Fitting a two-helix minibinder to a bAvd-like protein

A single tyrosine stands out on the surface we are looking at. It is the only aromatic residue in a helical site otherwise rich in lysine, arginine and glutamate. The site belongs to a bAvd-like domain-containing protein from the Parcubacteria group, and our binder has 68 residues. All structures and effects on binding here come from computation, and none from experiment.

The target sequence: MPRRNSRQAKKRFSKEIISSNIFKFSFLILKLWPITPPPDRFNISLVHKVCELYKNIYLLAAKIPKKDRFGIFLKIENLCLEILNLAIAATIEAKADKLPLLKRARIKIEILKRLFRVAGELKIIENKKYINIELDLQEISKMTNGWIKYLNG

The starting binder: NEAMIKQARKDLPDLEKLLSMLREMRAEADDDDDDDDKEEIEQLLMRAEKPMEYVEFDLMILIIEANQ

Structure prediction before any mutation:
């Protein structure tokens, strides 16, 4: 478990996030914070954010040369639709069946993050658009993990 | 929560890369005196604050649990 190596993790964490006692106090408040929103709000928010992401990808694809559009970007588009399908299915299925759908979506979200990083490194998309998309994916990942945590609790 | 901390560990380098890119872009926009570009970059920096705060708070849980 990562806690058994806590001395190394604590040292590196302290160096990376040098913080005042205010962070320590704020952390105690957040530990009491309810982490997951109500299920209906989460359903609507996740599907909406993935739909908006797909629209942005679709519009971006129109500006990409054919080589990249029918190569890496075709895979990006298809993967985003797979995530959308899983998110929609999770809104429809019974509670017991939602969790495997969301866990599959979580994996595909991580793959999509990696594909967009490659696209940015190859300069297929400009840096501002890459950063915007990566921030969208961070938000979608957080929503998905929040829903998974709610279903486990 | 182990899953939440594991995700935060994966997200940290990605967010640090985004911030590094934004800082470089801001420096270039300042040199070029491009006000529209500077405004767009500042909006992206503000947008990155929340996910970075989440990662920092999740990783602080690791430190506090290690000190129990």
């Amino acid at each position: 478990m990562p806690r058994r190596n806590s001395r190394q993790a604590k040292k590196r964490f302290s160096k990376e996030i040098i913080s005042s006692n205010i962070f320590k106090f704020s952390f105690l408040i957040l530990k009491l914070w309810p982490i997951t929103p109500p299920p209906d709000r989460f359903n609507i928010s996740l599907v909406h954010k993935v739909c908006e992401l797909y629209k942005n990808i679709y519009l971006l694809a129109a500006k990409i040369p054919k080589k990249d559009r029918f190569g890496i970007f075709l895979k990006i588009e298809n993967l985003c639709l797979e995530i959308l399908n899983l998110a929609i299915a999770a809104t429809i299925e019974a509670k017991a069946d939602k969790l495997p759908l969301l866990k599959r979506a979580r994996i595909k979200i991580e793959i999509l993050k990696r594909l967009f990083r490659v696209a940015g490194e190859l300069k297929i998309i400009e840096n501002k658009k890459y950063i915007n998309i990566e921030l969208d994916l961070q938000e979608i990942s957080k929503m998905t993990n929040g829903w998974i945590k709610y279903l486990n609790g | 929560n182990e899953a939440m901390i594991k995700q935060a560990r994966k997200d940290l380098p990605d967010l640090e890369k985004l911030l590094s890119m934004l800082r470089e872009m801001r420096a270039e926009a300042d040199d070029d005196d491009d006000d529209d570009d500077k405004e767009e970059i500042e909006q992206l920096l503000m947008r990155a604050e929340k996910p970075m705060e989440y990662v920092e708070f999740d990783l602080m849980i690791l430190i506090i649990e290690a000190n129990q």

That tyrosine is Y130, and together with target I131 and L135 it forms a nonpolar patch. The binder's first helix lays L18, M21 and L22 against this patch, while its second brings D37, E40 and D58 up to target lysines. Each round makes replacements in the best design so far, which we call the parent.

Round one changes M to L at position 4 and I to T at position 41. Binder M4 grazes target K149, and I41 grazes target K128. The result is a large predicted loss. L4 packs against N145 and K149, and T41 still only skims K128, but the binder shifts and its L18 and L44 lose target I131. That lost packing may outweigh the local addition.

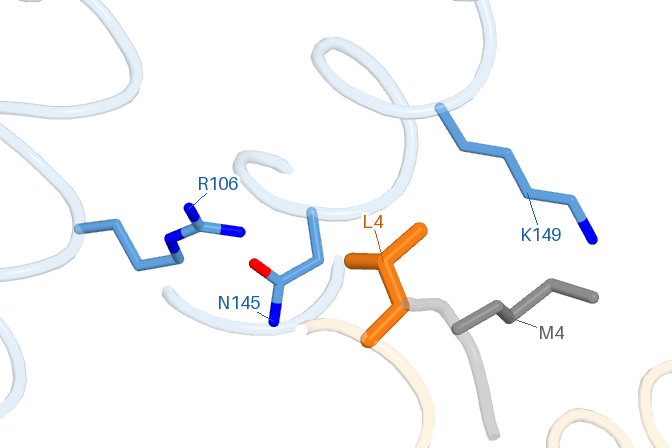
M to L at position 4, with the old side chain gray, the new one orange, and target R106, N145 and K149 blue. In every panel, a dashed line is a polar contact in that particular model; only those that persist from model to model count as bonds in the text.

Round two takes Q to N at position 7 and D to N at position 11. Q7 hydrogen-bonds to target E110. D11 lies near that same acid, forms a salt bridge with K113 and rests on Q138. The modelled interface deteriorates sharply, and the binder has no reliable placement. Shortening one side chain and neutralizing the other could undo both polar links.

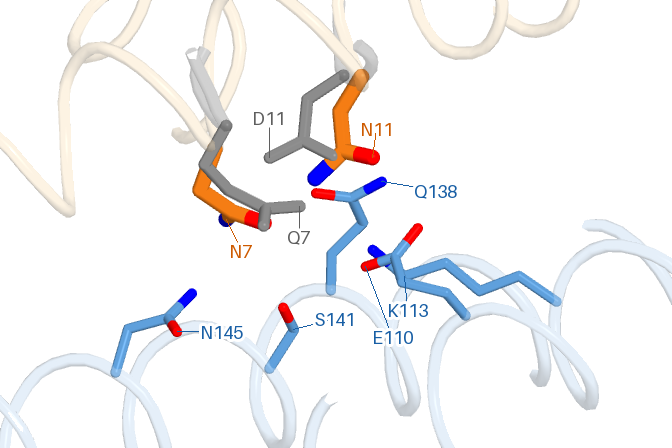
Q to N at position 7 and D to N at position 11, overlaid on the parent's pose, with target E110, K113, Q138, S141 and N145.

Round three pairs D to N at position 11, the partner of target K113, with D to E at position 35, which has no lasting target contact. Predicted affinity is far lower, again without a trustworthy pose. Suspicion falls on the missing charge at 11, though that replacement is not tested alone.

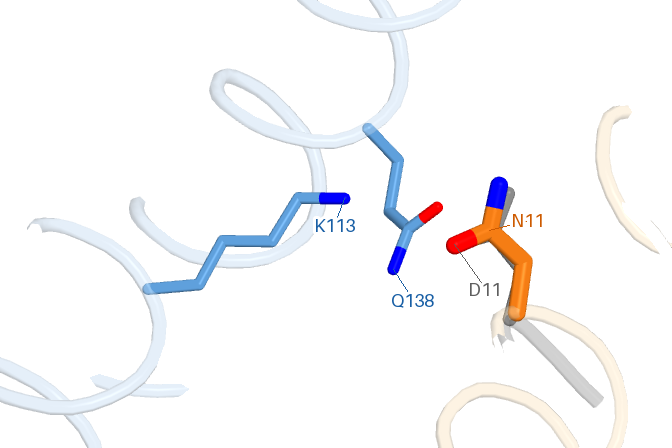
D to N at position 11, beside target K113 and Q138.

In round four we have M to I at position 21 and I to E at position 41. M21 lies across target N127, Y130 and I131, while I41 brushes K128. A large predicted loss follows, and the pose becomes uncertain. Isoleucine branches close to the backbone and may not fit where a flexible methionine does, but the new acid could also contribute.

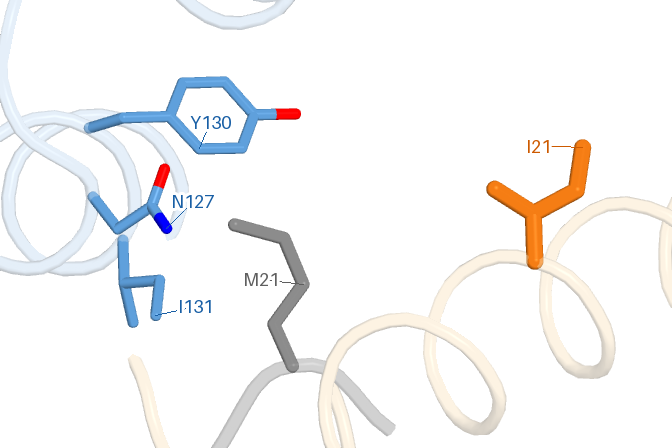
M to I at position 21, overlaid on the parent's pose, with target N127, Y130 and I131.

Round five makes D to N at position 14 and Y to F at position 54. D14 has a salt bridge to target R117, and Y54 leans on target K142. Predicted affinity is lower. N14 hydrogen-bonds to R117 and F54 still packs on K142, so the downgraded salt bridge is the likelier cost, although the tyrosine's hydroxyl disappears too.

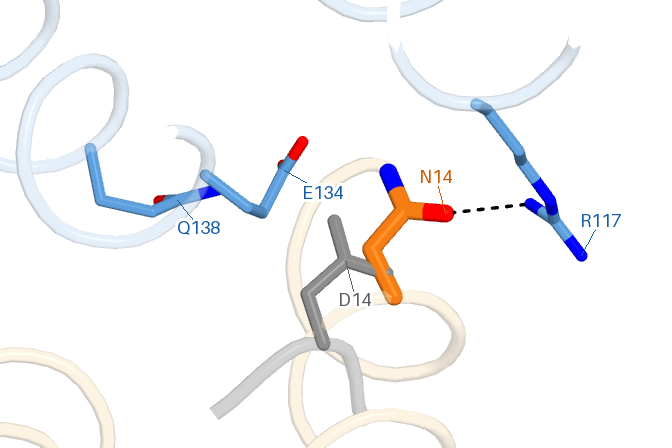
D to N at position 14, with target R117, E134 and Q138.

Round six brings D to E at position 37, which pairs with target K128, and L to W at position 59, which makes no regular contact. The modelled interface deteriorates badly, leaving no dependable pose. The charge is preserved, so perhaps the acid's length matters, or the bulky tryptophan disturbs the binder itself.

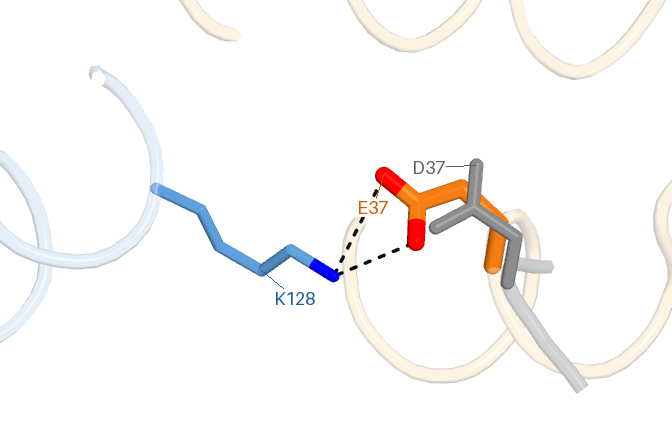
D to E at position 37, next to target K128.

For round seven, the replacements are L to I at position 15 and L to R at position 18. L15 rests on target Q138, and L18 nestles among Y130, I131, E134 and L135. The predicted loss is large, with no convincing placement. Arginine might reach E134, but it would plausibly also bury a charge in the nonpolar patch.

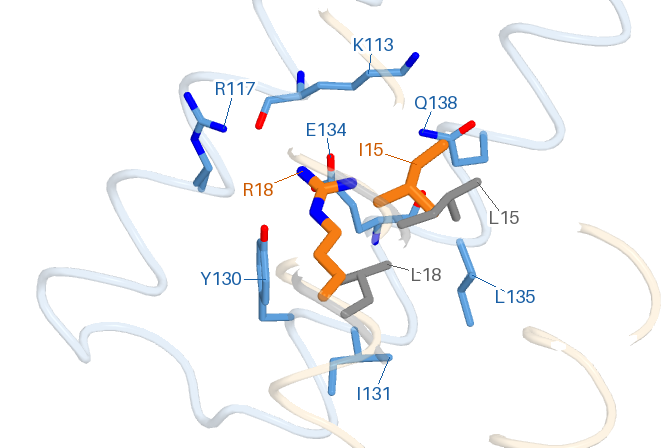
L to R at position 18 and L to I at position 15, overlaid on the parent's pose, with target residues including Y130, I131, L135 and Q138.

Round eight tries M to I at position 25 and P to A at position 51. M25 packs against target N127 and K128, and P51 just reaches L135. Predicted affinity is much lower, and the pose is unresolved. Alanine normally suits a helix, so the isoleucine's shorter reach is a reasonable suspect, though unproven.

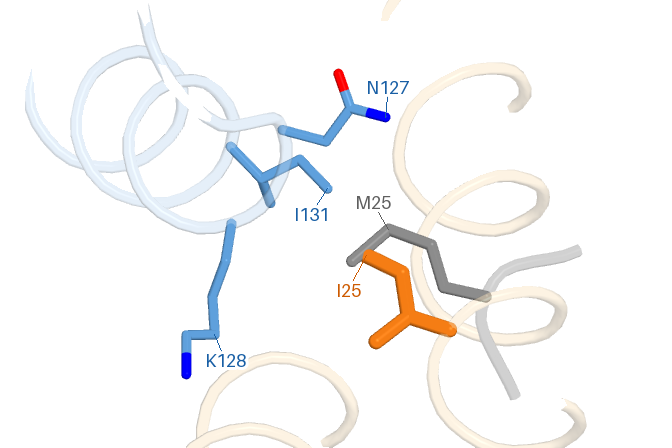
M to I at position 25, with target N127, K128 and I131.

Round nine combines L to F at position 12, which has no settled target contact, with L to E at position 18, in the middle of the Y130 patch. The modelled interface deteriorates severely and no clear pose emerges. Both charges have now fared poorly at 18, each with a companion replacement, which suggests that this spot wants a nonpolar side chain.

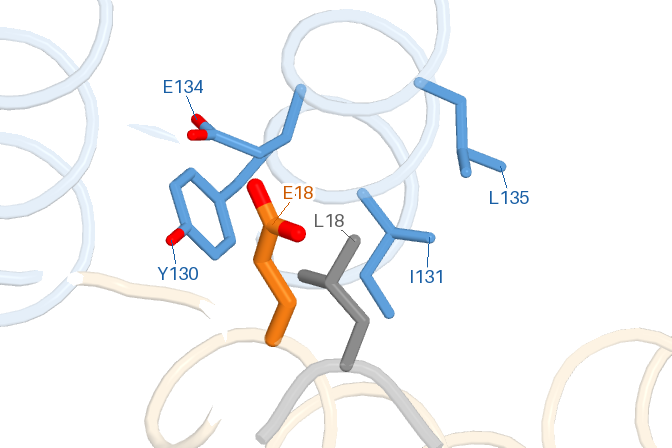
L to E at position 18, overlaid on the parent's pose, with target Y130, I131, E134 and L135.

Round ten changes P to S at position 51 and E to K at position 65. The proline lightly touches target L135, and E65 has no persistent partner. We get a large predicted gain, and this design becomes the parent. S51 only brushes Q138, and K65 finds no partner either. The binder shifts, however, so that its M4 packs on target N145, I148 and K149, while L44 gives up K128 and I131. Removing a proline may let the second helix settle differently. Yet alanine did not help in round eight, alongside its own companion, and we cannot separate the serine from the lysine.

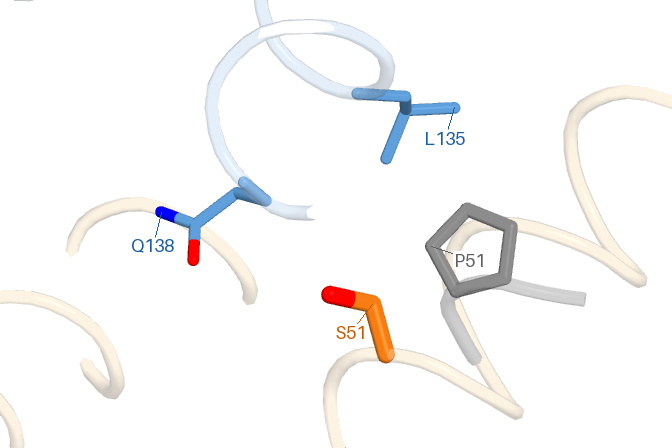
P to S at position 51, with target L135 and Q138.

Round eleven makes V to L at position 55 and D to S at position 58. V55 skims target Q138, and in this parent D58 forms a salt bridge with K149. Predicted affinity is far lower, with the pose in doubt. Serine cannot supply the charge, and the larger leucine may crowd the interface.

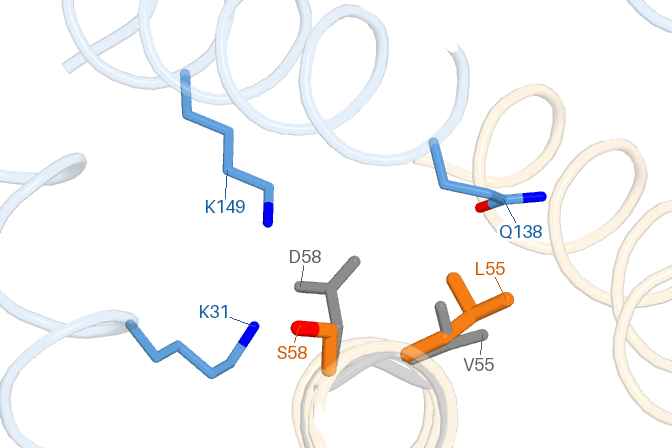
D to S at position 58 and V to L at position 55, overlaid on the parent's pose, with target K31, Q138 and K149.

Round twelve takes K to Y at position 17 and V to T at position 55. K17 now has a salt bridge to target E121, while V55 grazes Q138. The modelled interface improves, and both replacements pass into the new parent. Y17 packs against target R117 and Y130. T55 hydrogen-bonds to K142, and binder S51 now does so too. The ring seems to offer useful surface where a positive charge sat near an arginine, and threonine adds a hydroxyl at almost the size of valine. Either or both could account for the gain.

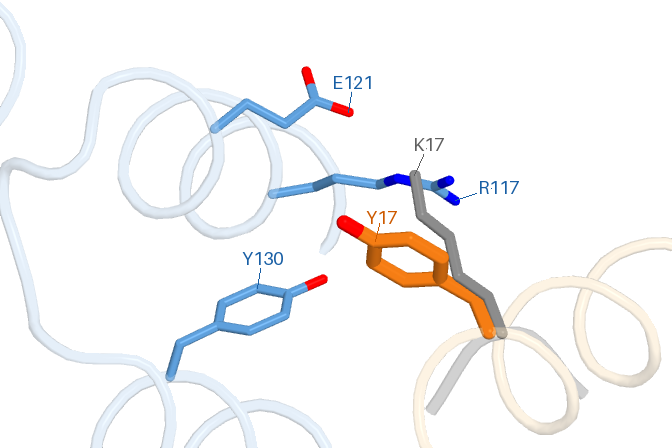
K to Y at position 17, with target R117, E121 and Y130.

Round thirteen joins D to N at position 11 with K to R at position 50. D11, still near target E110, bridges to K113 and both packs and hydrogen-bonds with Q138. K50 has no stable target contact. The predicted loss is large. R50 stays unengaged, and N11 keeps the packing but holds K113 by only a hydrogen bond. The binder moves, and its D14 loses the salt bridge to R117 and approaches E110. The charge at 11 may help hold this helix in register.

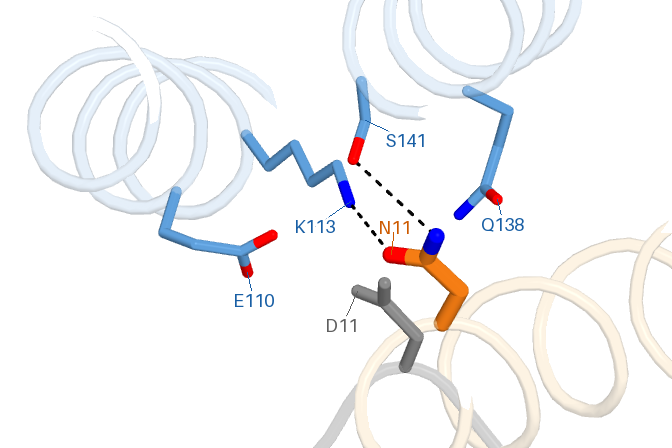
D to N at position 11, among target E110, K113, Q138 and S141.

Round fourteen changes K to I at position 10, which lacks a steady contact, and D to N at position 11, which engages target K113 and Q138. Predicted affinity is much lower. I10 skims E110, N11 again trades the salt bridge for a hydrogen bond, and binder M4 loses I148. Every pairing with N11 has lost heavily, which points to the aspartate being worth keeping despite the nearby acid.

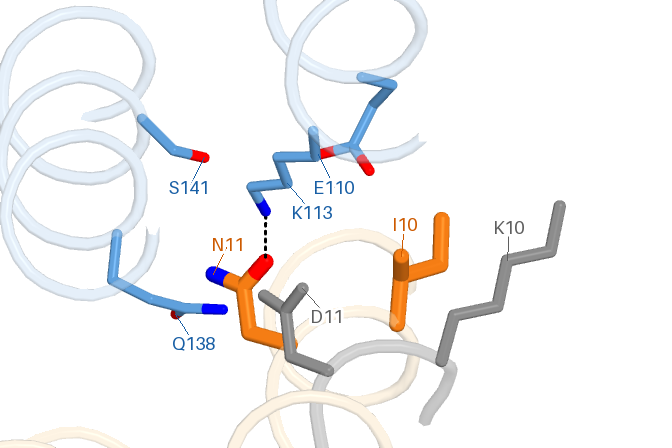
D to N at position 11 and K to I at position 10, with target E110, K113, Q138 and S141.

In round fifteen we have M to I at position 25 and D to A at position 58. M25 rests on target K128, and D58 pairs with K149. The modelled interface deteriorates. In a shifted pose, I25 only brushes N127, K128 and I131, and A58 has no lasting contact. Looser packing and the lost salt bridge probably both cost something.

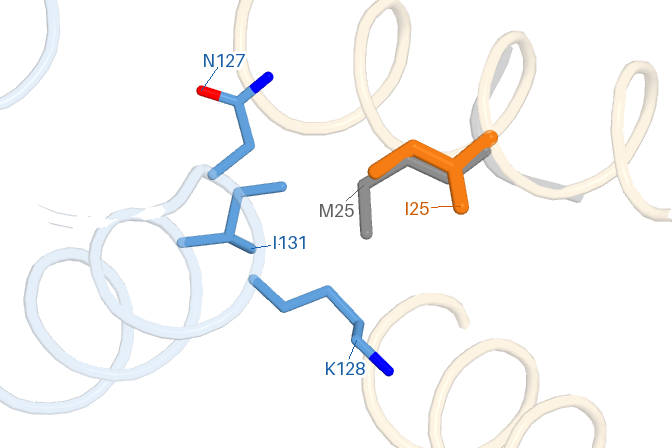
M to I at position 25, with the parent overlaid on the new pose, beside target N127, K128 and I131.

Round sixteen makes K to I at position 10 and I to T at position 41, neither of which consistently touches the target in this parent. The outcome is a predicted loss. T41 gains a hydrogen bond to K128 and I10 grazes E110, but the binder shifts, and its Q7 lets go of R106, S141 and N145. The new bond apparently does not repay what is lost elsewhere.

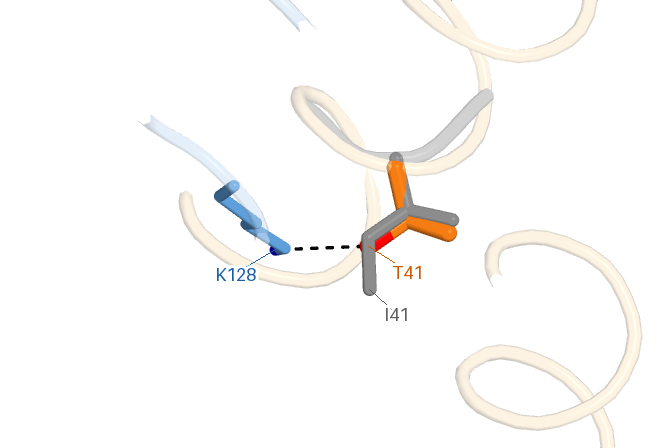
I to T at position 41, with the parent overlaid on the new pose, beside target K128.

Round seventeen brings S to Y at position 51 and L to Q at position 62. S51 hydrogen-bonds to target K142, and L62 just reaches K149. Predicted affinity is far lower. Q62 remains marginal, while Y51 packs on L135, Q138, E139 and K142 and hydrogen-bonds to E139. The pose moves, however, and binder Q7 again loses R106, S141 and N145. The ring may be wedging the binder out of position.

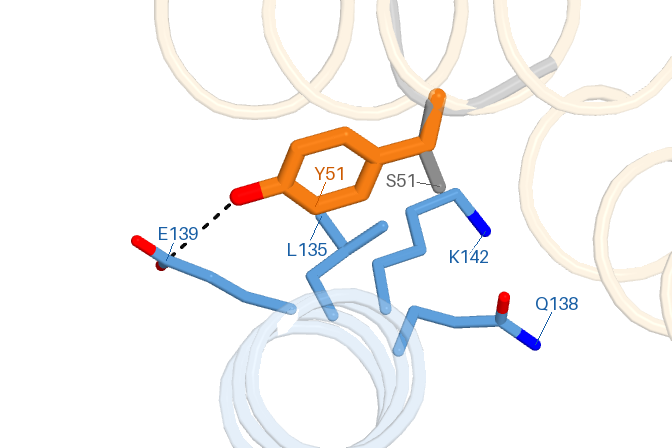
S to Y at position 51, with the parent overlaid on the new pose, among target L135, Q138, E139 and K142.

Round eighteen tries S to E at position 51 and Y to P at position 54. Both old residues engage target K142, the serine by a hydrogen bond and the tyrosine by packing. The modelled interface deteriorates greatly. E51 forms a salt bridge with K142 but presses against the like-charged E139, P54 loses contact, and the binder shifts. Repulsion, lost ring packing and a proline-strained helix are all plausible causes.

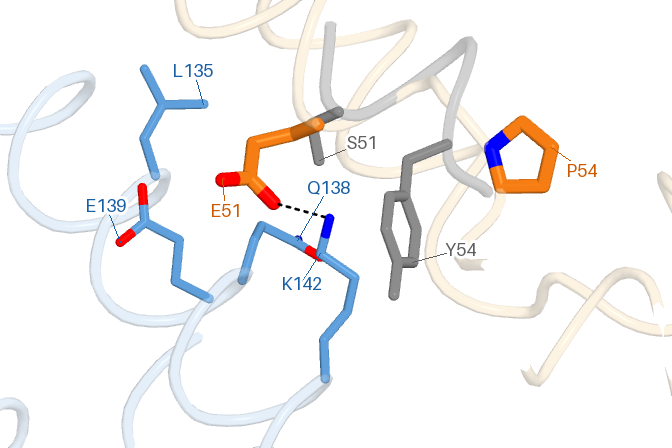
S to E at position 51 and Y to P at position 54, with the parent overlaid on the new pose, near target L135, Q138, E139 and K142.

Round nineteen changes L to Q at position 15, which packs on target Q138, and I to Q at position 61, which has no regular contact. We see a predicted loss. Q15 only skims Q138 and K142, and Q61 grazes K31. Binder S51 gains a hydrogen bond to Q138, but D11 loses its hold on that residue. The leucine may help seat Q138 against the first helix.

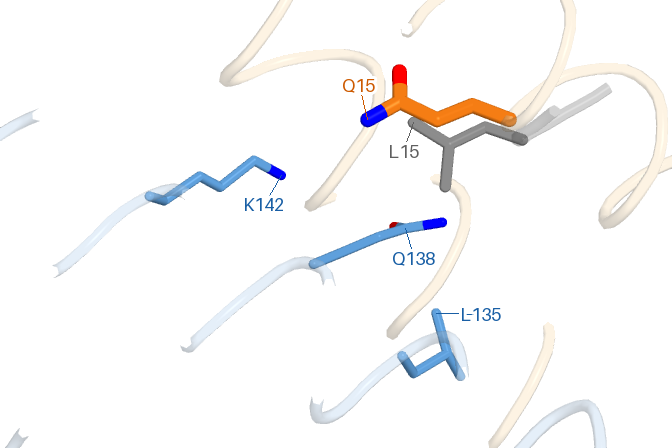
L to Q at position 15, with target L135, Q138 and K142.

The best design overall comes from round twelve and carries Y17, S51, T55 and K65. Its interface is modelled with confidence, and its predicted affinity is far higher than that of the starting binder.

The final sequence: NEAMIKQARKDLPDLEYLLSMLREMRAEADDDDDDDDKEEIEQLLMRAEKSMEYTEFDLMILIIKANQ

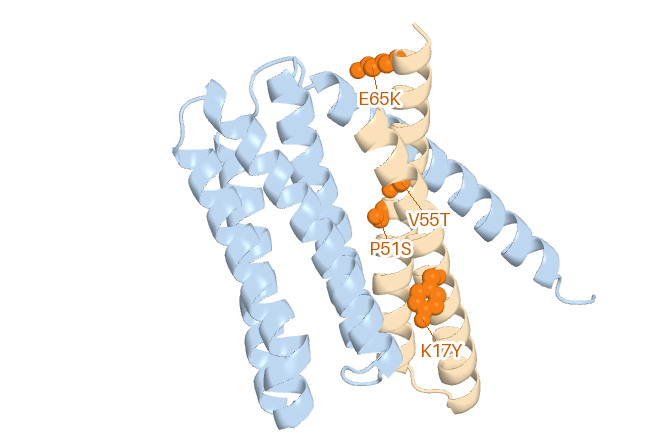
The final complex, with the target pale blue, the binder pale orange, and side chains that differ from the start as orange spheres.

So what does this target want? Remembering that the replacements all come in pairs, the predictions favor a nonpolar core, with binder L18, M21 and L22 on the patch around target Y130 and I131. Beside it sit L15 on Q138, M25 on K128 and an aromatic ring at 17 against R117 and Y130. At the start of the first helix, M4 packs near I148, and Q7 hydrogen-bonds to E110, S141 and N145.

Around that core, the predictions favor binder acids facing target bases: D11 for K113, D14 for R114 and R117, D37 and E40 for K128, and D58 for K149. Binder R47 answers the acidic D136 and E139. Target K142 appears best served by small hydroxyl side chains at 51 and 55, with a ring alongside at 54.

The models argue against charge at 18, isoleucine in place of methionine at 21 or 25, neutralizing the acids at 11, 14 or 58, a bulky or acidic residue at 51, and proline in this stretch of the second helix. They also suggest that a new local contact is worth little if it pulls the first helix out of place.